The target is a c-type cytochrome from Pseudomonadota. Its site is a patch of helices and loops rich in proline and aromatic residues, with charged side chains alongside.

Target sequence: MEARLRACVPCHGRQGEGTNNDYFPRLAGKPAGYLMNQLVAFRDGRRRYPPMNYLLEYLSDAYLRKIADYFAALRPLPLPQTVADVSPAVLARGRDLVTEGDQAQGVPPCSGCHGPKLTGMEPAIPGLAGLRAAYISAQLGAFRYGTRTAAAPDCMQLVAASLSESDVAAVAAWLASQPMPPDPSPVPKGSLPMPLGCGSEPQ

The starting minibinder, 83 residues long: SREEARKLLERIIEVAREVADRSPEVREKLEEVEENREKVIELLERHPELREWVKQVLKNAEPEDIEYMAYQILRIILKMLRQ

Predicted complex (target, then binder):
């Protein structure tokens, strides 16, 4: 296993803990299906980040699965929370979008798929707890503009397209201010009534 | 900035030279990078994602992995340059 990890560890940590650098997020404890989907997306260019794209380009599906299973089995470590540097009104808007969505704008609640504690859902929906606001904003932008895509129907593209720029900032600020829950494990497959049908989360 | 990109390239070259005597693959790629120094500086200047990745690797690679990571840094730079 260690030989498989030699390219990953300088950036993601031996325990998959990630960094405060938005390019190198936590991998530990994310659903194995999500990690596999992301490794394949990077290798295939559907998620663009040239160092990852080229590091993975010659790796087989079997090898990528072993990487995904390794990191998924790790226990995530607590990360320092960022303190929100936005008004209470912006945080309240972010909270409402995450927990209730906005039916008039066609925005489904983030927690409907990512869990009420934002820990994700097996097999392939990642947790949002512990992510930095700049990372969240960048990923929403990447989904909106197609530099990151997921299996059709691409739920995250639809969500990203439904959010205004100010709402992206509000969602990112609220999510980043949330503590990592004591049990950061994803909820079981099928345990949430998802507001959208999503190709990345098979029935 | 261009000066930050130049300093980063000098660091890459320094690390690669330390392992080139024992790795023909690193030596070959290092020579190509040095032949294209100004283009590599421009590439690093244009690609903050590449700069941040290189900085992270050089900061955190363990000594037993530095030869492998130097190879990958040089390889990826050259792949991006040829695009």
């Amino acid at each position: 296993m260690e030989a498989r990890l030699r390219a990953c560890v300088p950036c993601h940590g031996r325990q998959g803990e990630g960094t405060n650098n938005d390019y190198f997020p936590r991998l530990a404890g994310k659903p194995a299906g999500y990690l596999m989907n992301q490794l394949v997306a990077f290798r295939d260019g559907r998620r663009r980040y040239p160092p990852m794209n080229y590091l993975l380009e010659y790796l087989s599906d079997a090898y990528l699965r072993k990487i995904a299973d390794y990191f998924a089995a790790l226990r995530p470590l607590p990360l320092p929370q960022t303190v929100a540097d936005v008004s209470p009104a912006v945080l309240a808007r972010g909270r409402d979008l995450v927990t209730e969505g906005d039916q008039a704008q066609g925005v489904p609640p983030c927690s409907g798929c990512h869990g009420p504690k934002l820990t994700g859902m097996e097999p392939a929906i990642p947790g949002l707890a512990g992510l930095r606001a700049a990372y969240i904003s960048a990923q929403l932008g990447a989904f909106r503009y197609g530099t990151r895509t997921a299996a059709a129907p691409d739920c995250m593209q639809l969500v990203a397209a439904s959010l205004s720029e100010s709402d992206v900032a509000a969602v990112a600020a609220w999510l980043a201010s949330q503590p990592m829950p004591p049990d950061p494990s994803p909820v079981p497959k099928g345990s949430l009534p998802m507001p959208l049908g999503c190709g990345s989360e098979p029935q | 900035s261009r000066e930050e990109a130049r300093k980063l390239l000098e660091r890459i070259i320094e690390v690669a030279r330390e392992v080139a005597d024992r790795s023909p693959e690193v030596r070959e790629k290092l020579e190509e990078v040095e032949e294209n120094r100004e283009k590599v500086i421009e590439l690093l200047e244009r690609h903050p994602e590449l700069r941040e990745w290189v900085k992270q690797v050089l900061k955190n690679a363990e000594p037993e992995d530095i030869e492998y990571m130097a190879y990958q840094i040089l390889r990826i730079i050259l792949k991006m340059l040829r695009q």

Binder helices 3 and 4 face the site. All structures and binding changes here are computed, not measured. Each mutant is made from, and compared with, the baseline: the best design so far.

## Positions 37, 56 and 69

What comes of glutamate in place of the binder's Arg37, arginine in place of Gln56 and tryptophan in place of Met69?

Predicted binding is about unchanged, so the baseline stays. Arg56 adds a hydrogen bond to the target's Cys11 backbone, and Trp69 reaches beyond target Ala7 to Pro10 and Leu55. Position 37 lies off the interface. The added contacts leave the tie unexplained.

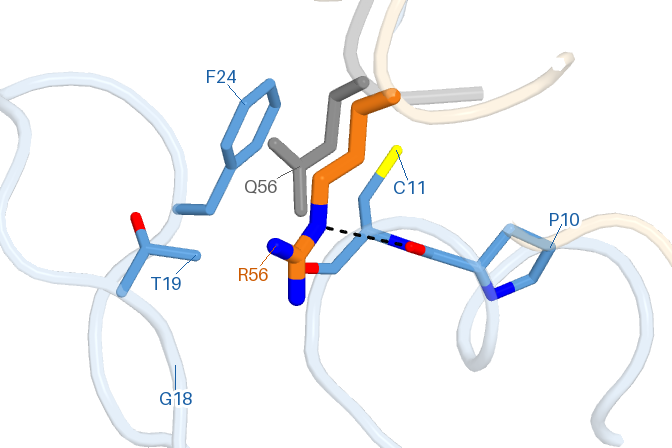
Arginine (orange) in place of Gln56 (gray), with target Pro10, Cys11 and Phe24 (blue). Dashes in these pictures mark polar contacts in a single prediction; the text follows the consensus of the predictions, so the two can differ.

## Positions 48, 68 and 79

What about tyrosine in place of Pro48, asparagine in place of Tyr68 and glutamate in place of Lys79?

This mutant underperforms in silico. Tyr48 settles against target Tyr23, but Asn68 loses target Ala7. Glu79 turns a salt bridge with target Glu57 into likely repulsion and loses the hydrogen bond to target Tyr58.

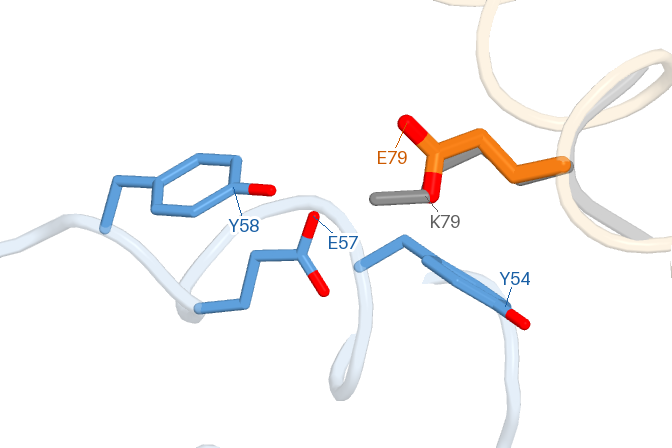
Glutamate in place of Lys79, with target Tyr54, Glu57 and Tyr58.

## Position 68

Does phenylalanine in place of Tyr68 matter?

It scores about level with the baseline and is not kept. Either ring rests on target Ala7, suggesting the hydroxyl contributes little.

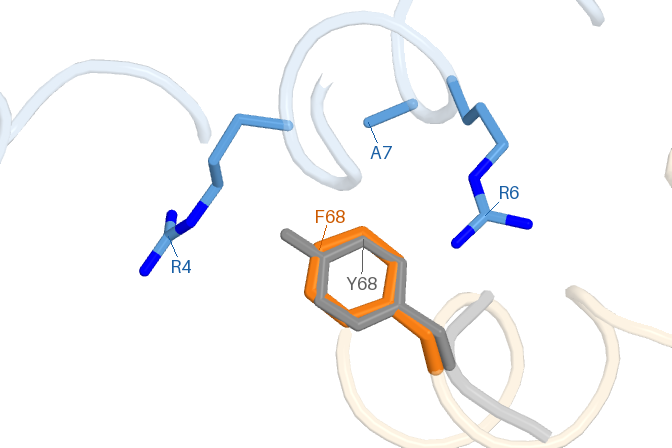
Phenylalanine in place of Tyr68, with target Arg6 and Ala7.

## Position 53

How does phenylalanine in place of Trp53 fare?

It outperforms in silico and becomes the baseline. The smaller ring keeps target Pro51 and Leu55 while trading Phe24 for Cys11, perhaps fitting this hydrophobic patch more comfortably.

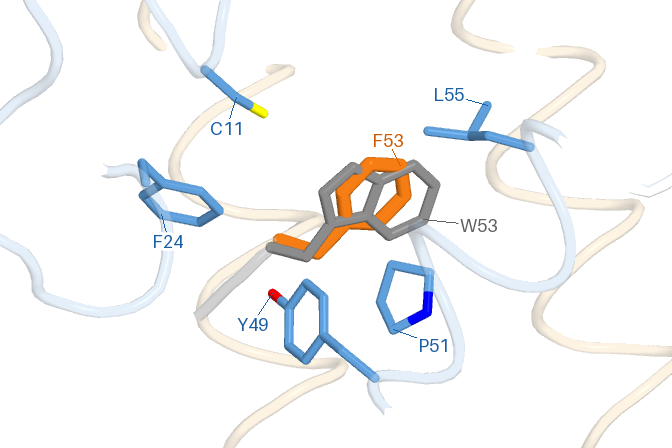
Phenylalanine in place of Trp53, with target Cys11, Phe24, Pro51 and Leu55.

## Positions 49, 76 and 83

What follows from leucine in place of Glu49, valine in place of Ile76 and asparagine in place of Gln83?

Together they are predicted to impair binding. Leu49 preserves the old contacts and Asn83 hydrogen-bonds to target Tyr54, but the shorter Val76 no longer reaches target Leu55. Contacts with target Asn21 and Cys11 also disappear, suggesting a looser fit.

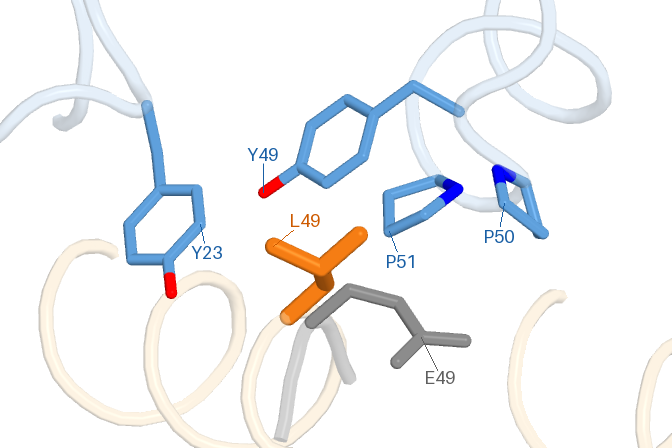
Leucine in place of Glu49, with target Tyr23 and Tyr49.

## Position 65

What does serine in place of Asp65 do?

It is computed to be neutral and is not adopted. The salt bridge to target Arg6 disappears, so that pairing seems dispensable.

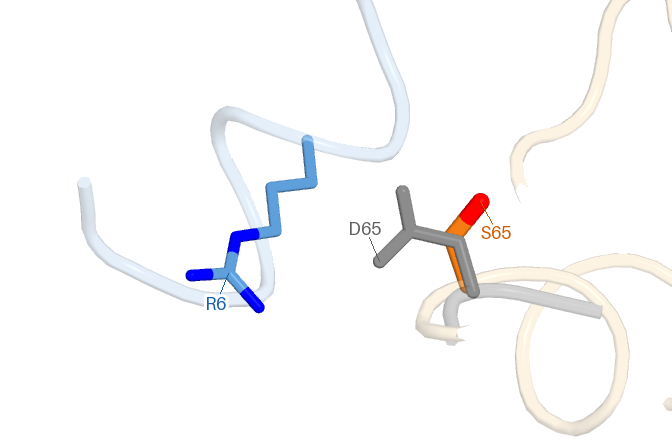
Serine in place of Asp65, with target Arg6.

## Positions 49, 60 and 72

How about valine in place of Glu49, isoleucine in place of Asn60 and phenylalanine in place of Gln72?

The mutant scores far below the baseline. The original polar residues lie against target Tyr23, Tyr49, Pro10 and Leu55. The mutant cannot be placed reliably, so contacts cannot explain the drop.

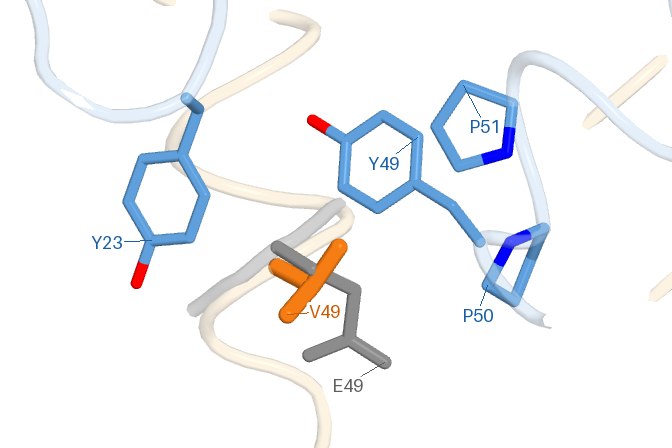
Valine in place of Glu49, with target Tyr23 and Tyr49.

## Positions 53, 57 and 75

What happens with leucine in place of Phe53, arginine in place of Val57 and asparagine in place of Arg75?

The set is computed to be highly unfavorable, and its bound arrangement is uncertain. Possible causes include losing the Phe53 ring, losing Arg75's salt bridge to target Glu57, and crowding near target Pro10.

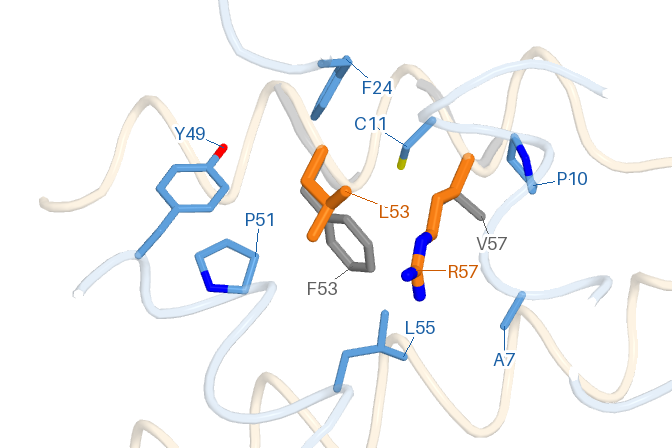
Leucine in place of Phe53 and arginine in place of Val57, with target Pro10, Cys11 and Leu55.

## Position 49

Does tyrosine in place of Glu49 make a difference?

Predicted binding holds steady, as does the baseline. The ring retains target Tyr23 and Tyr49 and adds Pro50 and Pro51, without evident benefit. The hydrogen bond here uses the binder's backbone and survives the substitution.

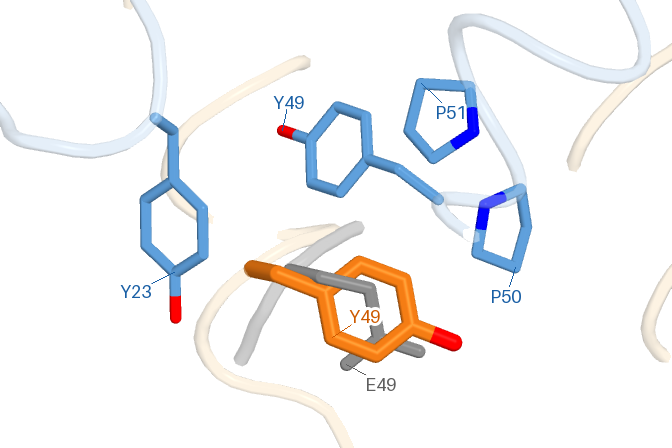
Tyrosine in place of binder Glu49, with target Tyr23, Tyr49, Pro50 and Pro51.

## Positions 49, 69 and 76

What of lysine in place of Glu49, arginine in place of Met69 and threonine in place of Ile76?

They are predicted to impair binding severely, leaving no trustworthy picture of the complex. Met69 and Ile76 cover target Ala7, Pro51, Tyr54 and Leu55, a largely nonpolar surface that may suit polar replacements poorly.

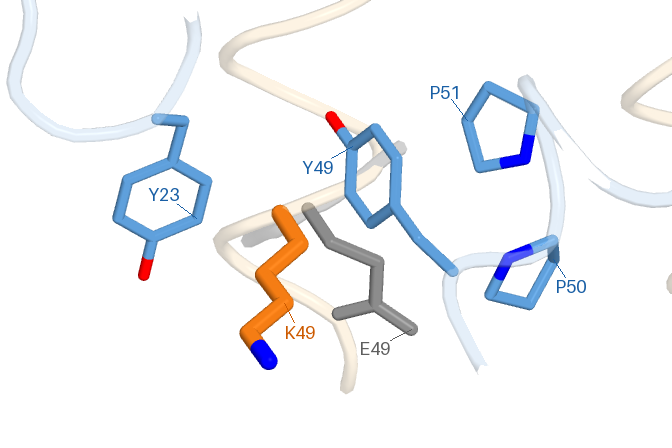
Lysine in place of Glu49, with target Tyr23 and Tyr49.

## Positions 52, 57 and 83

Where do serine in place of Glu52, histidine in place of Val57 and asparagine in place of Gln83 lead?

The mutant underperforms badly in silico. His57 and Asn83 gain hydrogen bonds to target Ala7 and Tyr54, but those to target Asn21 and Pro10 vanish, along with packing against Cys11 and Ala7. The bulkier histidine may displace its neighbors.

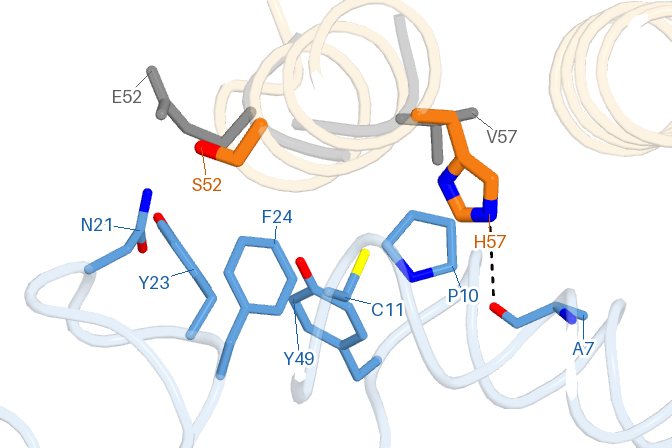
Serine in place of Glu52 and histidine in place of Val57, with target Ala7, Pro10 and Asn21.

## Position 52

And tyrosine in place of Glu52?

It scores below the baseline. The ring keeps target Tyr23 and adds Phe24 but forfeits the hydrogen bond to target Asn21, which appears to be worth more.

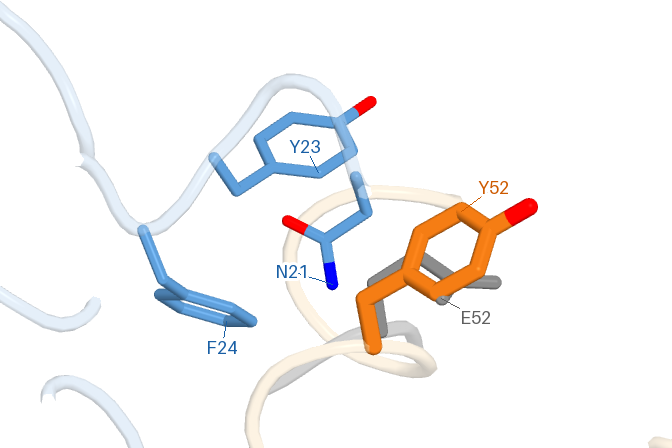
Tyrosine in place of Glu52, with target Asn21, Tyr23 and Phe24.

## Positions 49, 62 and 69

What results from aspartate in place of Glu49, isoleucine in place of Glu62 and tyrosine in place of Met69?

The combination is computed to be unfavorable. Asp49 keeps the same partners, and Tyr69 adds hydrogen bonds to the target backbone at Arg6 and Ala7. Ile62 removes a negative charge near target Arg14, but that contact is marginal, so the cause is unclear.

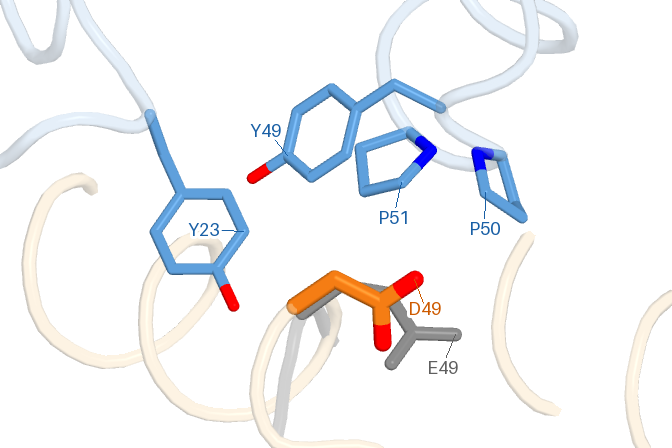
Aspartate in place of Glu49, with target Tyr23 and Tyr49.

## Positions 60, 69 and 75

How do valine in place of Asn60, phenylalanine in place of Met69 and methionine in place of Arg75 compare?

In silico, they underperform. Val60 keeps target Pro10 and Phe69 gains it. Uncharged Met75, however, loses the salt bridge to target Glu57 and the hydrogen bond to target Tyr54's backbone, a plausible cost.

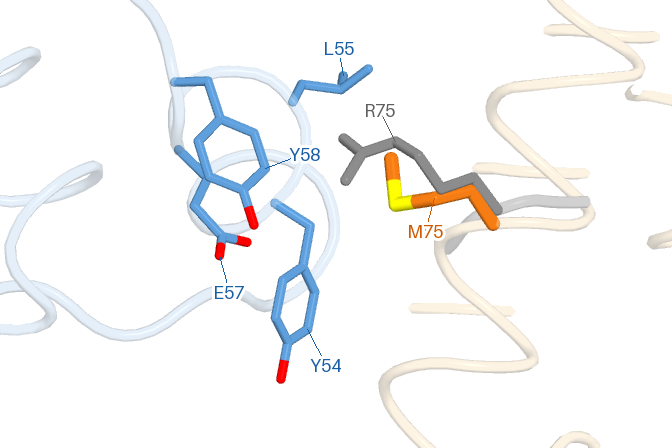
Methionine in place of Arg75, with target Tyr54 and Glu57.

## Positions 56, 68 and 80

What about phenylalanine in place of Gln56, glutamine in place of Tyr68 and tryptophan in place of Met80?

This mutant scores far below the baseline, with its placement unresolved. Phenylalanine cannot reproduce Gln56's hydrogen bond to the target's Pro10 backbone, though any of the substitutions could contribute.

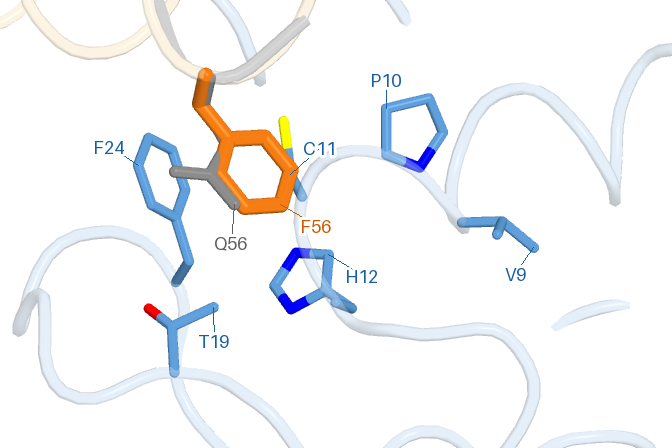
Phenylalanine in place of Gln56, overlaid on the baseline's pose, with target Pro10, Cys11 and Phe24.

## Positions 9, 69 and 77

What comes of alanine in place of Leu9, tryptophan in place of Met69 and threonine in place of Ile77?

They are predicted to improve binding, and all join the baseline. Trp69 spreads from target Ala7 onto Pro10 and Leu55, although binder Lys79 loses target Tyr58 and Met80 loses target Tyr54. Positions 9 and 77 make no lasting target contact. The broad ring may help, but it also appears in an earlier tie and cannot take sole credit.

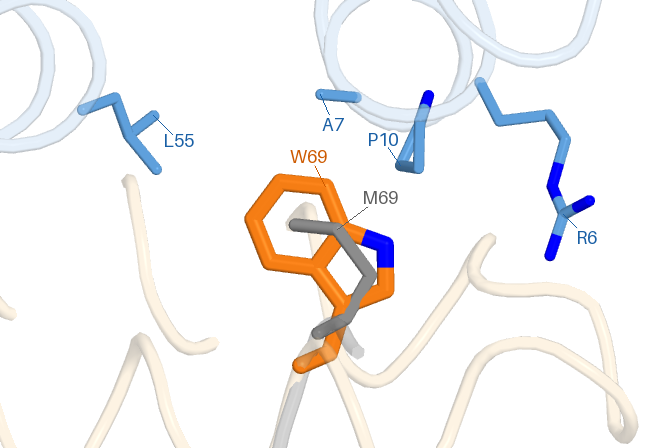
Tryptophan in place of Met69, with target Ala7, Pro10 and Leu55.

## Position 80

How does tryptophan in place of Met80 fare?

It is computed to be unfavorable. The ring keeps target Pro50 and adds Pro51, so the contacts do not account for the decline.

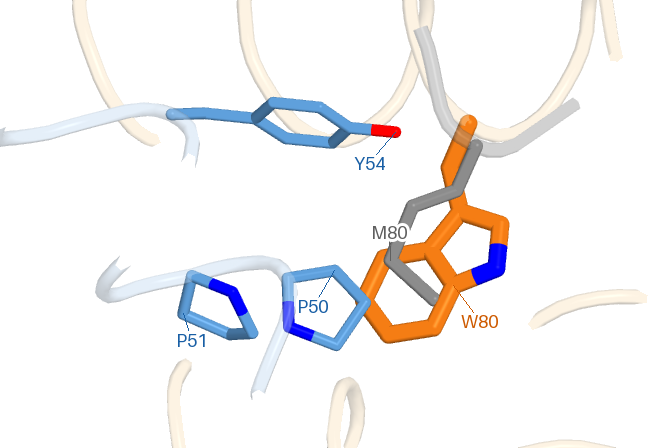
Tryptophan in place of Met80, with target Pro50, Pro51 and Tyr54.

## Positions 65, 68 and 74

What happens with serine in place of Asp65, tryptophan in place of Tyr68 and alanine in place of Leu74?

The mutant scores above the baseline and replaces it. Ser65 gives up the salt bridge to target Arg6, but Trp68, still on target Ala7, now joins Trp69 against that arginine. Trp69 also hydrogen-bonds to its backbone. Position 74 lies off the interface. Indole rings pair well with arginine, which may explain the gain, though Trp68 is never tested alone.

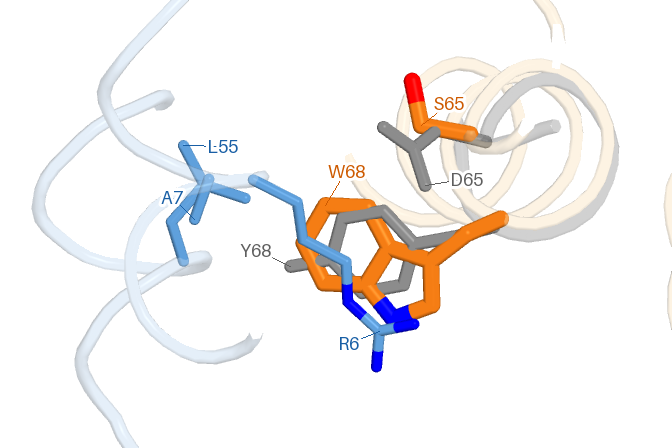
Tryptophan in place of Tyr68 and serine in place of Asp65, with target Arg6 and Ala7.

## The resulting design

This last mutant is the best overall and far outperforms the start in silico. It carries Ala9, Phe53, Ser65, Trp68, Trp69, Ala74 and Thr77.

Its sequence: SREEARKLAERIIEVAREVADRSPEVREKLEEVEENREKVIELLERHPELREFVKQVLKNAEPESIEWWAYQIARITLKMLRQ

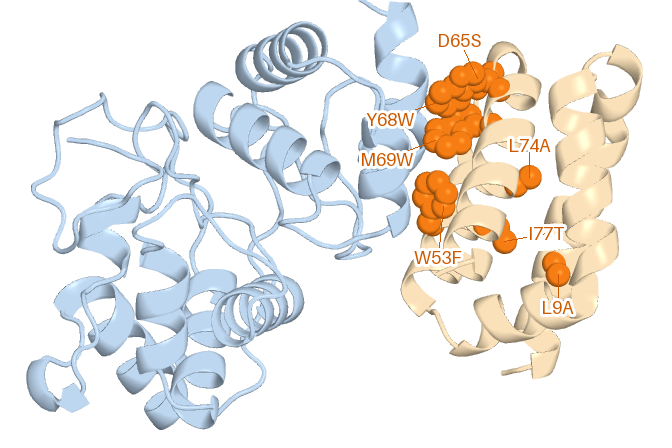
The final complex, with the target pale blue, the binder pale orange and substituted side chains as orange spheres.

What does this target want from a binder?

The predictions favor a hydrophobic center. Phe53, the only substitution to help on its own, meets target Cys11, Pro51 and Leu55. Tryptophans at 68 and 69 cover target Arg6 and Ala7, and Ile76 reaches target Tyr54 and Leu55.

Around that center, they favor keeping polar partners: Glu52 for target Asn21, Gln56 for the target's Pro10 backbone, and positive charges at 75 and 79 for target Glu57. Binder position 49 tolerates tyrosine, and 65 needs no charge.

They disfavor tyrosine at 52 and tryptophan at 80, despite the added packing. Less certainly, since the evidence comes from combined substitutions, they also discourage bulky residues at 57, smaller ones at 76 and nonaromatic polar ones at 68 or 69.